Researcher: How does a small helical protein grip a site where greasy side chains lie among flexible, charged arginines? The target is a nuclear transport factor 2 family protein from Nocardia terpenica.

Target sequence: MNTPLESPFTATLDIKDLLEDYFDVLYFHDLTLFDHVFHPAAVVYTVQDGVVAMRSADEYRQVLQSRRSPSSVRADRDDVILSIELLSPESATARTRVCLFGVFVEEYLTVLLTGGRWTVMTKLYHPCRGVYDPKFAATG

Starting minibinder: MRRRRSREEEERERRREALLEFMRYMVEIMREEVEENPGGDPELVESLEELEELLEEAENGEDVEEEFDRVFDIYADYFIS

Folding the sequences together gives this model.
């Protein structure tokens, strides 16, 4: 057993750094950064009305490549880390919320430490209905 | 009892105004995409036309939530994941 003894405090900081890069991937569609943030075996999925939509890391990368980014329309950002919960020295979950094109998206991520680097292994996401960016409610 | 109805009416109006403002934003985003990709996906063009009609109906006080859910699904599919 050859584990670098990383304190829970240090692991949490490293995961936070990963999540900041993750938010930048979503906002800019930075594909070079994507390759550092997502594990090659990662899976992205959601469910709507009982139907699962699932993408491999490669398929999701292609989606981001083909799609205009929130930065291209100067969309507002509202990135929040709601929690980070360590499962082991090498695995954790995170709950996040982002704003993409005026839609709040709640996310559950799993992250793994492999080869000395934390990466996202799963992303479960939910575009929130009926919860709108407060700027649309408060101003004209 | 009166206060409950008044609070419920105010909250309903706030949600209605938020929906209208969000629908206007969606129109802007979808128009920009259609204009930058002429000859692109006809489903996006059709959904933009539907959204514009729904917005007009909602501005006139009609309940459009079920039809909006369908347009929202298309919007989320094109822009969000």
């Amino acid at each position: 057993m050859n584990t670098p003894l990383e304190s829970p405090f240090t692991a949490t900081l490293d995961i936070k750094d990963l999540l900041e890069d993750y938010f930048d991937v979503l906002y800019f569609h930075d594909l070079t950064l994507f390759d550092h943030v997502f594990h090659p075996a990662a899976v992205v999925y959601t469910v709507q009305d009982g139907v699962v939509a699932m993408r491999s890391a490669d398929e999701y990368r292609q989606v981001l490549q083909s799609r205009r980014s929130p930065s291209s329309v100067r969309a507002d950002r509202d990135d929040v880390i709601l929690s980070i919960e360590l499962l082991s020295p090498e695995s954790a979950t995170a709950r996040t919320r982002v704003c993409l094109f005026g839609v709040f998206v709640e996310e559950y991520l799993t992250v793994l430490l492999t080869g000395g680097r934390w990466t996202v292994m799963t992303k479960l996401y939910h575009p929130c209905r009926g919860v709108y960016d407060p700027k649309f409610a408060a101003t004209g | 009892m009166r206060r409950r109805r008044s609070r419920e009416e105010e909250e309903r109006e706030r949600r209605r105004e938020a929906l209208l403002e969000f629908m206007r934003y969606m129109v802007e985003i979808m128009r920009e995409e259609v204009e930058e990709n002429p000859g692109g996906d006809p489903e996006l063009v059709e959904s933009l036309e539907e959204l514009e009609e729904l917005l007009e109906e909602a501005e006139n006080g009609e309940d459009v939530e079920e039809e909006f859910d369908r347009v929202f699904d298309i919007y989320a599919d094109y822009f969000i994941s």

Modeller: The design lays its first and third helices over a nonpolar patch around the target's Phe101 and Val103, with Arg67, Arg68 and Arg129 nearby. Every structure and binding outcome here is a computer prediction, not a measurement. Each mutant is compared with the reference, the best design so far, which begins as the starting minibinder.

Researcher: What happens on changing the binder's tyrosine 75 to glutamate, in the third helix?

Modeller: That is predicted to diminish binding severely. Tyr75 rests against the target's Phe101 and Val103 and hydrogen-bonds to the Phe101 backbone. With glutamate, no reliable bound arrangement emerges. Losing the ring and bringing a charge to a greasy patch are both plausible costs.

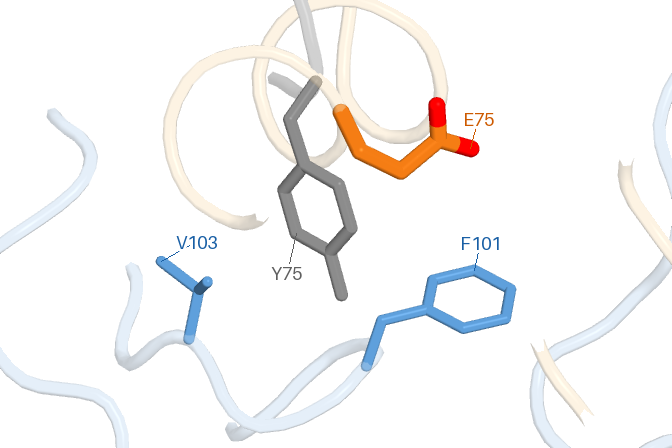
Tyrosine 75 to glutamate beside the target's Phe101 and Val103, with the old side chain gray, the new one orange and target residues blue. Here and below, any dashes link polar atoms that lie close in one sampled model; a bond that most other predictions lack is treated as absent in the text.

Researcher: And phenylalanine 22 to isoleucine, in the first helix?

Modeller: Affinity is expected to fall. Phe22 lies against the target's Gly102, Val103 and Tyr132, whereas isoleucine only grazes Gly102 and Val131. The binder's Tyr25 also loses the target's Phe136, though its Ser81 gains a hydrogen bond to Arg55. A short, branched side chain apparently cannot cover the same surface.

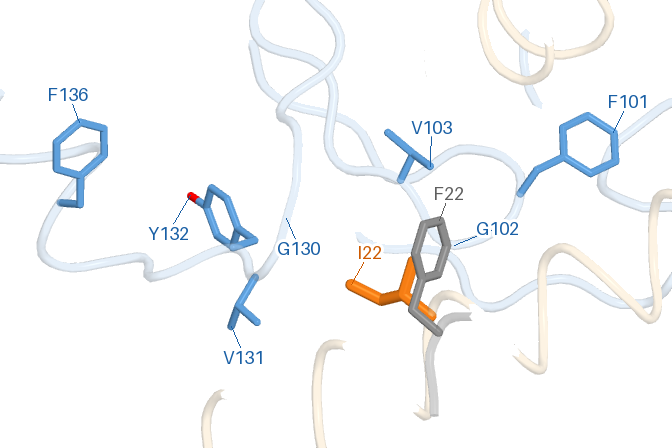
Phenylalanine 22 to isoleucine, with target residues including Gly102, Val103, Val131 and Tyr132.

Researcher: What about phenylalanine 22 to tryptophan?

Modeller: It too is computed to be unfavorable. Tryptophan keeps the target's Val103 and Tyr132, reaches Phe136 and hydrogen-bonds to the Gly102 backbone. Those contacts don't explain the loss, though both replacements together suggest a space that suits phenylalanine's size and shape.

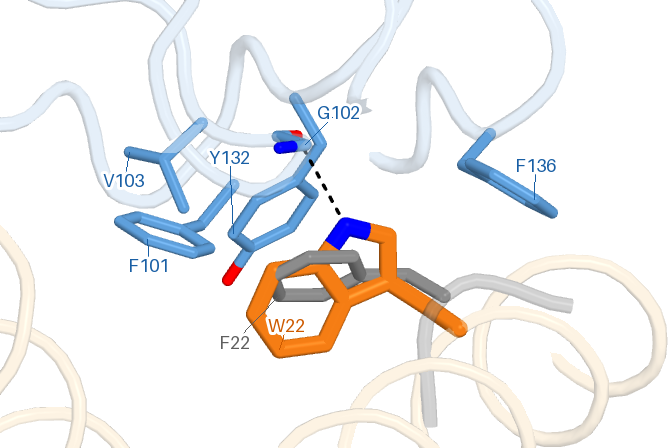
Phenylalanine 22 to tryptophan among the target's Gly102, Val103, Tyr132 and Phe136.

Researcher: Next door, how does glutamate 21 to leucine fare?

Modeller: This replacement is predicted to destabilize the complex. Glu21 leans on the target's Phe136, while leucine meets Ala137 instead. Farther off, the binder's Tyr78 settles against the target's Arg67, and its Ser81 loses a hydrogen bond to that arginine. Added greasiness may not make up for leaving Phe136.

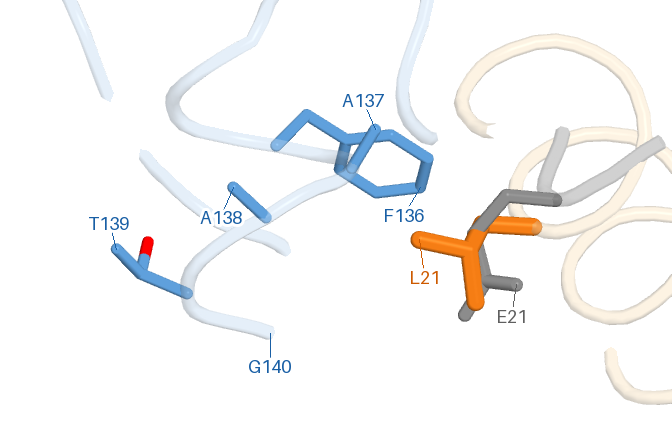
Glutamate 21 to leucine near the target's Phe136 and Ala137.

Researcher: Take isoleucine 29 to glutamate, farther along that helix.

Modeller: A large reduction in affinity is expected. Ile29 nestles against the target's Val73 and Phe101. Glutamate abandons both for a salt bridge and a backbone hydrogen bond with Arg68, while the binder's Ile80 loses Pro127 and its Ser81 loses a hydrogen bond to Arg67. An ion pair seems a poor trade for that nonpolar fit.

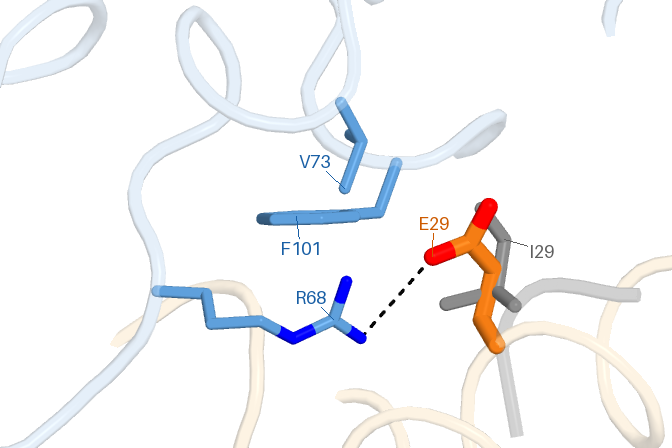
Isoleucine 29 to glutamate with the target's Arg68, Val73 and Phe101.

Researcher: What does tyrosine 78 to phenylalanine do in the third helix?

Modeller: Predicted binding hardly changes, so the reference stays. Tyr78 makes a backbone hydrogen bond with the target's Arg67, and phenylalanine rests against that arginine instead. The binder's Ser81 also loses a hydrogen bond to it. The tyrosine hydroxyl appears dispensable.

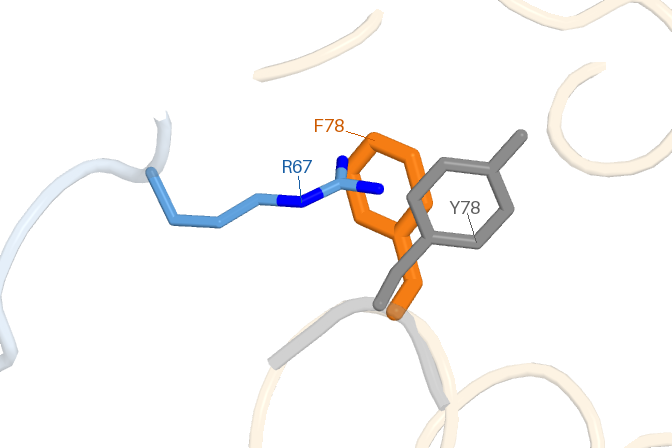
Tyrosine 78 to phenylalanine beside the target's Arg67.

Researcher: How about glutamate 17 to arginine, in the first helix?

Modeller: It is computed to be about neutral. Glu17 only brushes the target's Phe136, and arginine finds no lasting partner. Reversing a charge probably matters little this far out on the rim.

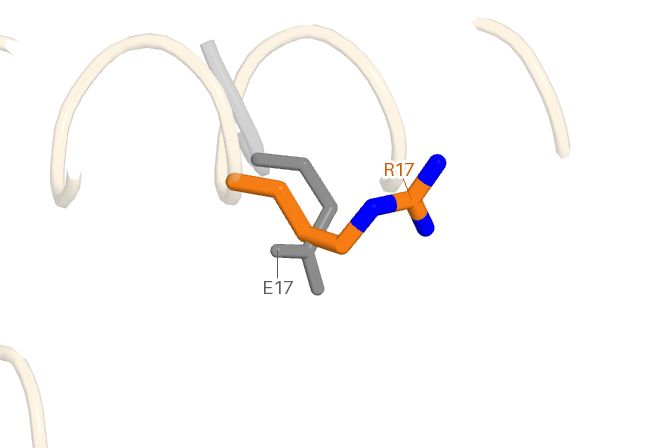
Glutamate 17 to arginine, with no target residue close enough to be drawn.

Researcher: And phenylalanine 72 to leucine, in the third?

Modeller: Leucine is predicted to diminish binding. Both side chains touch the target's Val103 and Arg129, so the partners alone give no explanation. A flat ring may cover them more fully, and aromatic faces can interact well with arginine's charged group.

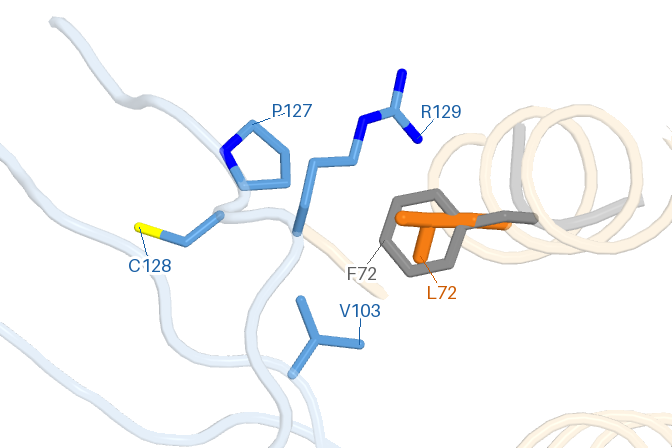
Phenylalanine 72 to leucine near the target's Val103, Pro127 and Arg129.

Researcher: What comes of leucine 19 to methionine, in the first helix?

Modeller: Affinity is expected to stay much the same. Either residue sits against the target's Tyr132, which seems content with nonpolar side chains of this size.

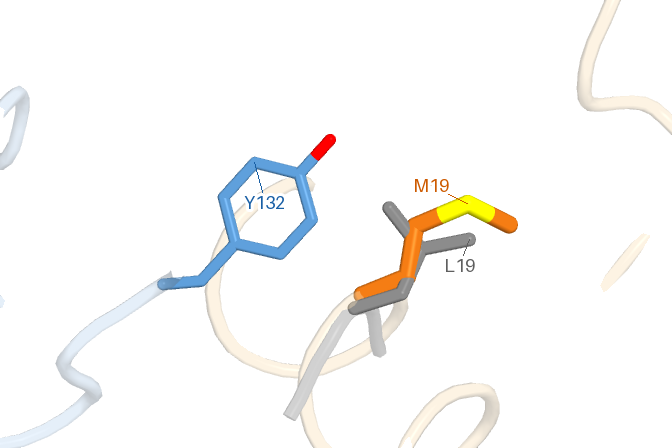
Leucine 19 to methionine beside the target's Tyr132.

Researcher: At that helix's far end, what about glutamate 36 to aspartate?

Modeller: That is predicted to boost binding, and the mutant becomes the reference. Both acids form a salt bridge with the target's Arg68, so the gain involves no new partner. Aspartate is one methylene shorter and may hold the charge in place with less flexibility to give up.

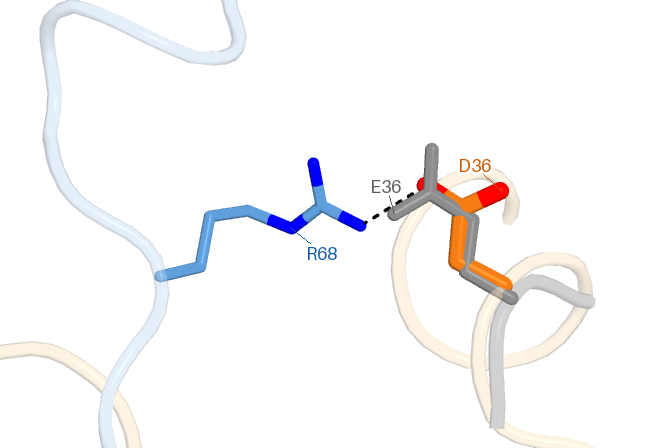
Glutamate 36 to aspartate beside the target's Arg68.

Researcher: With Asp36 in place, what does tyrosine 75 to valine do?

Modeller: It is computed to be strongly unfavorable. Valine makes no persistent target contact, giving up tyrosine's hydrogen bond to the Phe101 backbone and its fit against Phe101 and Val103. The binder's Phe72 picks up the target's Pro127, to little avail. Since both valine and glutamate fare badly, the position probably needs tyrosine's reach, with ring and hydroxyl both possibly contributing.

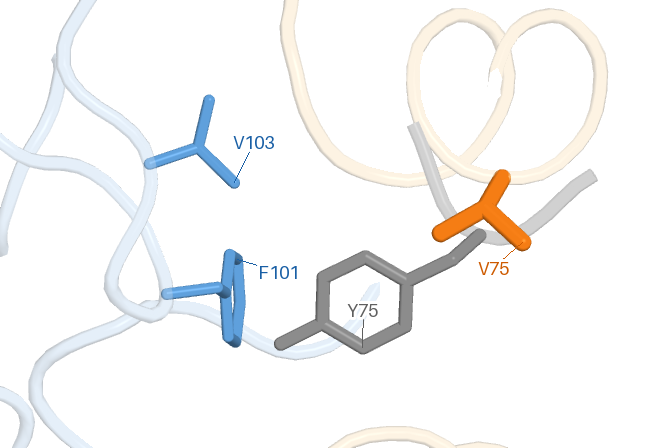
Tyrosine 75 to valine near the target's Phe101 and Val103.

Researcher: And asparagine 37 to aspartate, in the loop after the first helix?

Modeller: The replacement is expected to reduce affinity. Neither residue holds on to the target, and the binder's Ile80 even gains contact with the target's Phe101, so the interface doesn't account for it. Another negative charge beside Asp36 might disturb the binder's own loop.

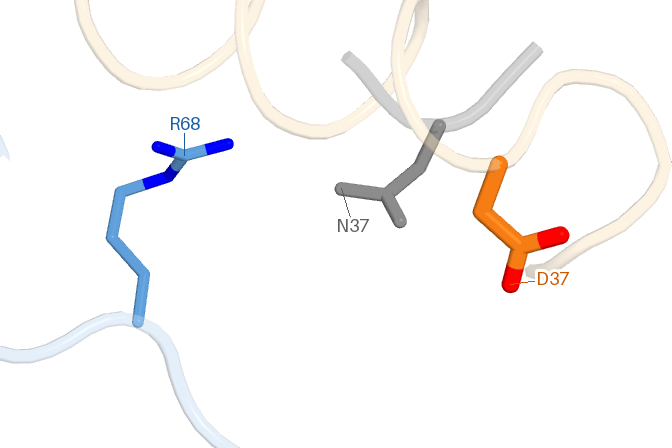
Asparagine 37 to aspartate, shown with the target's Arg68.

Researcher: How does aspartate 69 to lysine turn out, in the third helix?

Modeller: The complex is predicted to be destabilized. In the reference, Asp69 has a salt bridge and a backbone hydrogen bond with the target's Arg129. Lysine scarcely reaches that arginine and carries the same charge, which likely outweighs a new contact between the binder's Glu17 and the target's Ala138.

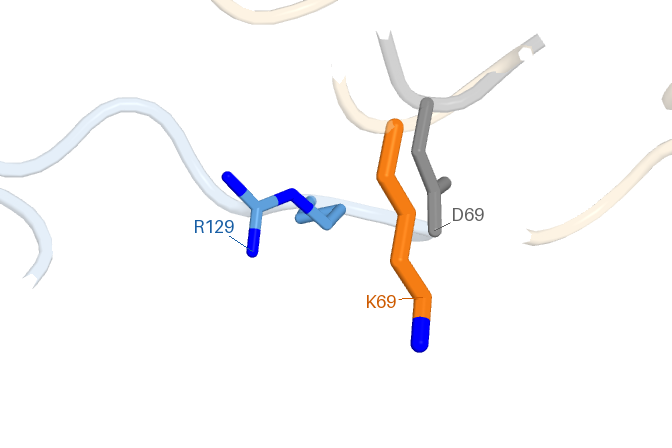
Aspartate 69 to lysine beside the target's Arg129.

Researcher: What about glutamate 33 to tryptophan, in the first helix?

Modeller: Binding is predicted to diminish sharply. Glu33 forms a salt bridge with the target's Arg68 in the reference, while tryptophan merely skims Ser66, Arg67 and Arg68. The binder's Ile80 gains the target's Phe101, but the bulky ring seems to offer this polar loop little in exchange for the lost charge.

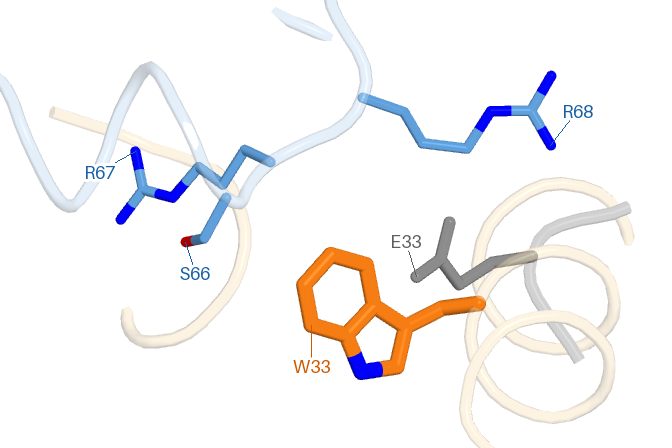
Glutamate 33 to tryptophan by the target's Ser66, Arg67 and Arg68.

Researcher: And isoleucine 29 to phenylalanine?

Modeller: This mutant is computed to be highly unfavorable. The ring keeps the target's Phe101, which the binder's Ile80 now touches too, but loses Val73. Glutamate also loses Val73, so I infer that isoleucine's compact, branched shape matters as well as its nonpolar character.

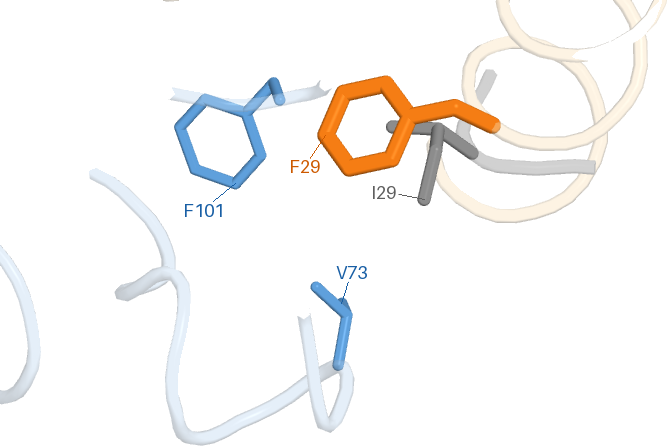
Isoleucine 29 to phenylalanine with the target's Val73 and Phe101.

Researcher: In the third helix, what does alanine 76 to phenylalanine do?

Modeller: It is expected to enhance affinity, so this mutant, which retains Asp36, is now the reference. Alanine hardly reaches the target's Pro127, whereas phenylalanine lies against Val103, Tyr125 and Pro127. The binder's Phe72 gains Pro127 and its Ile80 gains Phe101. Its Ser81 loses hydrogen bonds to the target's Tyr60 and Lys123 and one to Arg67, while adding a backbone bond with Arg55. Filling vacant nonpolar space appears to be worth that rearrangement.

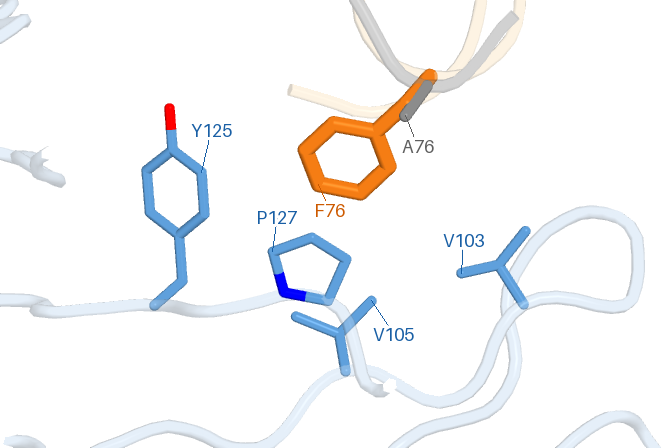
Alanine 76 to phenylalanine among the target's Val103, Val105, Tyr125 and Pro127.

Researcher: What about serine 81 to methionine, at the binder's C-terminus?

Modeller: Methionine is predicted to destabilize the complex. Ser81 touches the target's Tyr125 and makes backbone hydrogen bonds with Arg55 and Arg67. Methionine keeps Arg55 and Tyr125 and adds Tyr60, but both it and the neighboring Ile80 lose their backbone bonds with Arg67. The longer side chain may nudge the tail out of position.

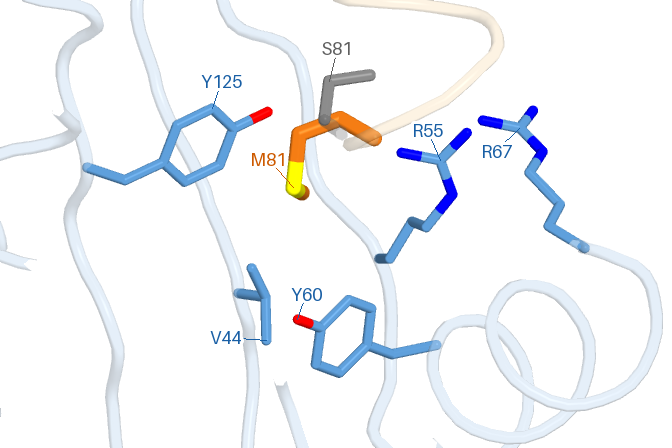
Serine 81 to methionine among the target's Arg55, Tyr60, Arg67 and Tyr125.

Researcher: How does alanine 18 to leucine fare, in the first helix?

Modeller: No real change in affinity is expected, and the reference stands. Ala18 is only just in touch with the target's Tyr132, while leucine rests on Tyr132 and Pro134. Extra contact at this edge apparently adds little.

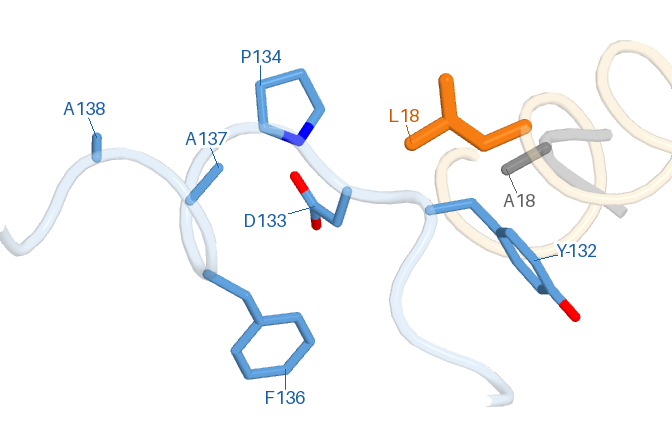
Alanine 18 to leucine near the target's Tyr132, Pro134 and Phe136.

Researcher: And tyrosine 78 to valine?

Modeller: That is computed to be essentially neutral. The backbone hydrogen bond with the target's Arg67 survives, although the binder's Tyr25 slips off Gly102. With phenylalanine also tolerated, the side chain here seems to matter little.

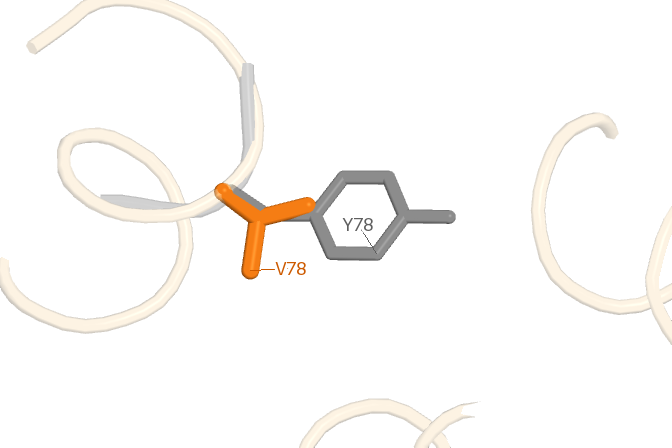
Tyrosine 78 to valine, with no target residue near enough to be drawn.

Researcher: Which design comes out best overall?

Modeller: The one combining glutamate 36 to aspartate with alanine 76 to phenylalanine. It is predicted to bind far better than the starting minibinder, and its interface is modelled with confidence.

Final sequence: MRRRRSREEEERERRREALLEFMRYMVEIMREEVEDNPGGDPELVESLEELEELLEEAENGEDVEEEFDRVFDIYFDYFIS

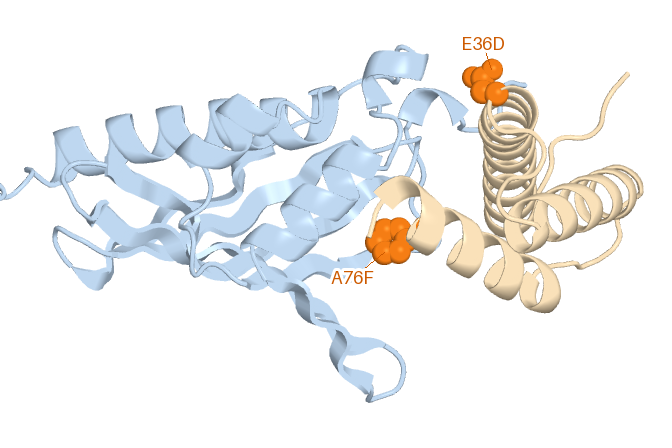
The whole final complex, with the target pale blue, the binder pale orange and the replaced side chains, Asp36 and Phe76, as orange spheres.

Researcher: So what does this target want from a binder?

Modeller: The predictions favor a closely fitted nonpolar center. That means phenylalanine at binder positions 22, 72 and 76, all meeting the target's Val103, tyrosine at 75 to hydrogen-bond with the Phe101 backbone, and isoleucine at 29 against Val73 and Phe101. The binder's Tyr25, Phe79 and Ile80 also lie on this patch, though no mutant tests them.

Around that center, they favor acids facing the target's arginines: Glu33 and the shorter Asp36 toward Arg68, and Asp69 toward Arg129. The untested Glu32 and Asp73 join those salt bridges. Serine is preferred to methionine at 81, where the binder's tail makes backbone bonds with Arg55 and Arg67. Positions 17, 18, 19 and 78 tolerate the replacements tried, while Glu21 and Asn37 are better kept.

The predictions argue against putting charge in the nonpolar center, shrinking its aromatic residues, enlarging those at 22 or 29, or giving up the acids paired with arginines. Added bulk is favored at 76, where nonpolar target surface seems to lie unused within reach.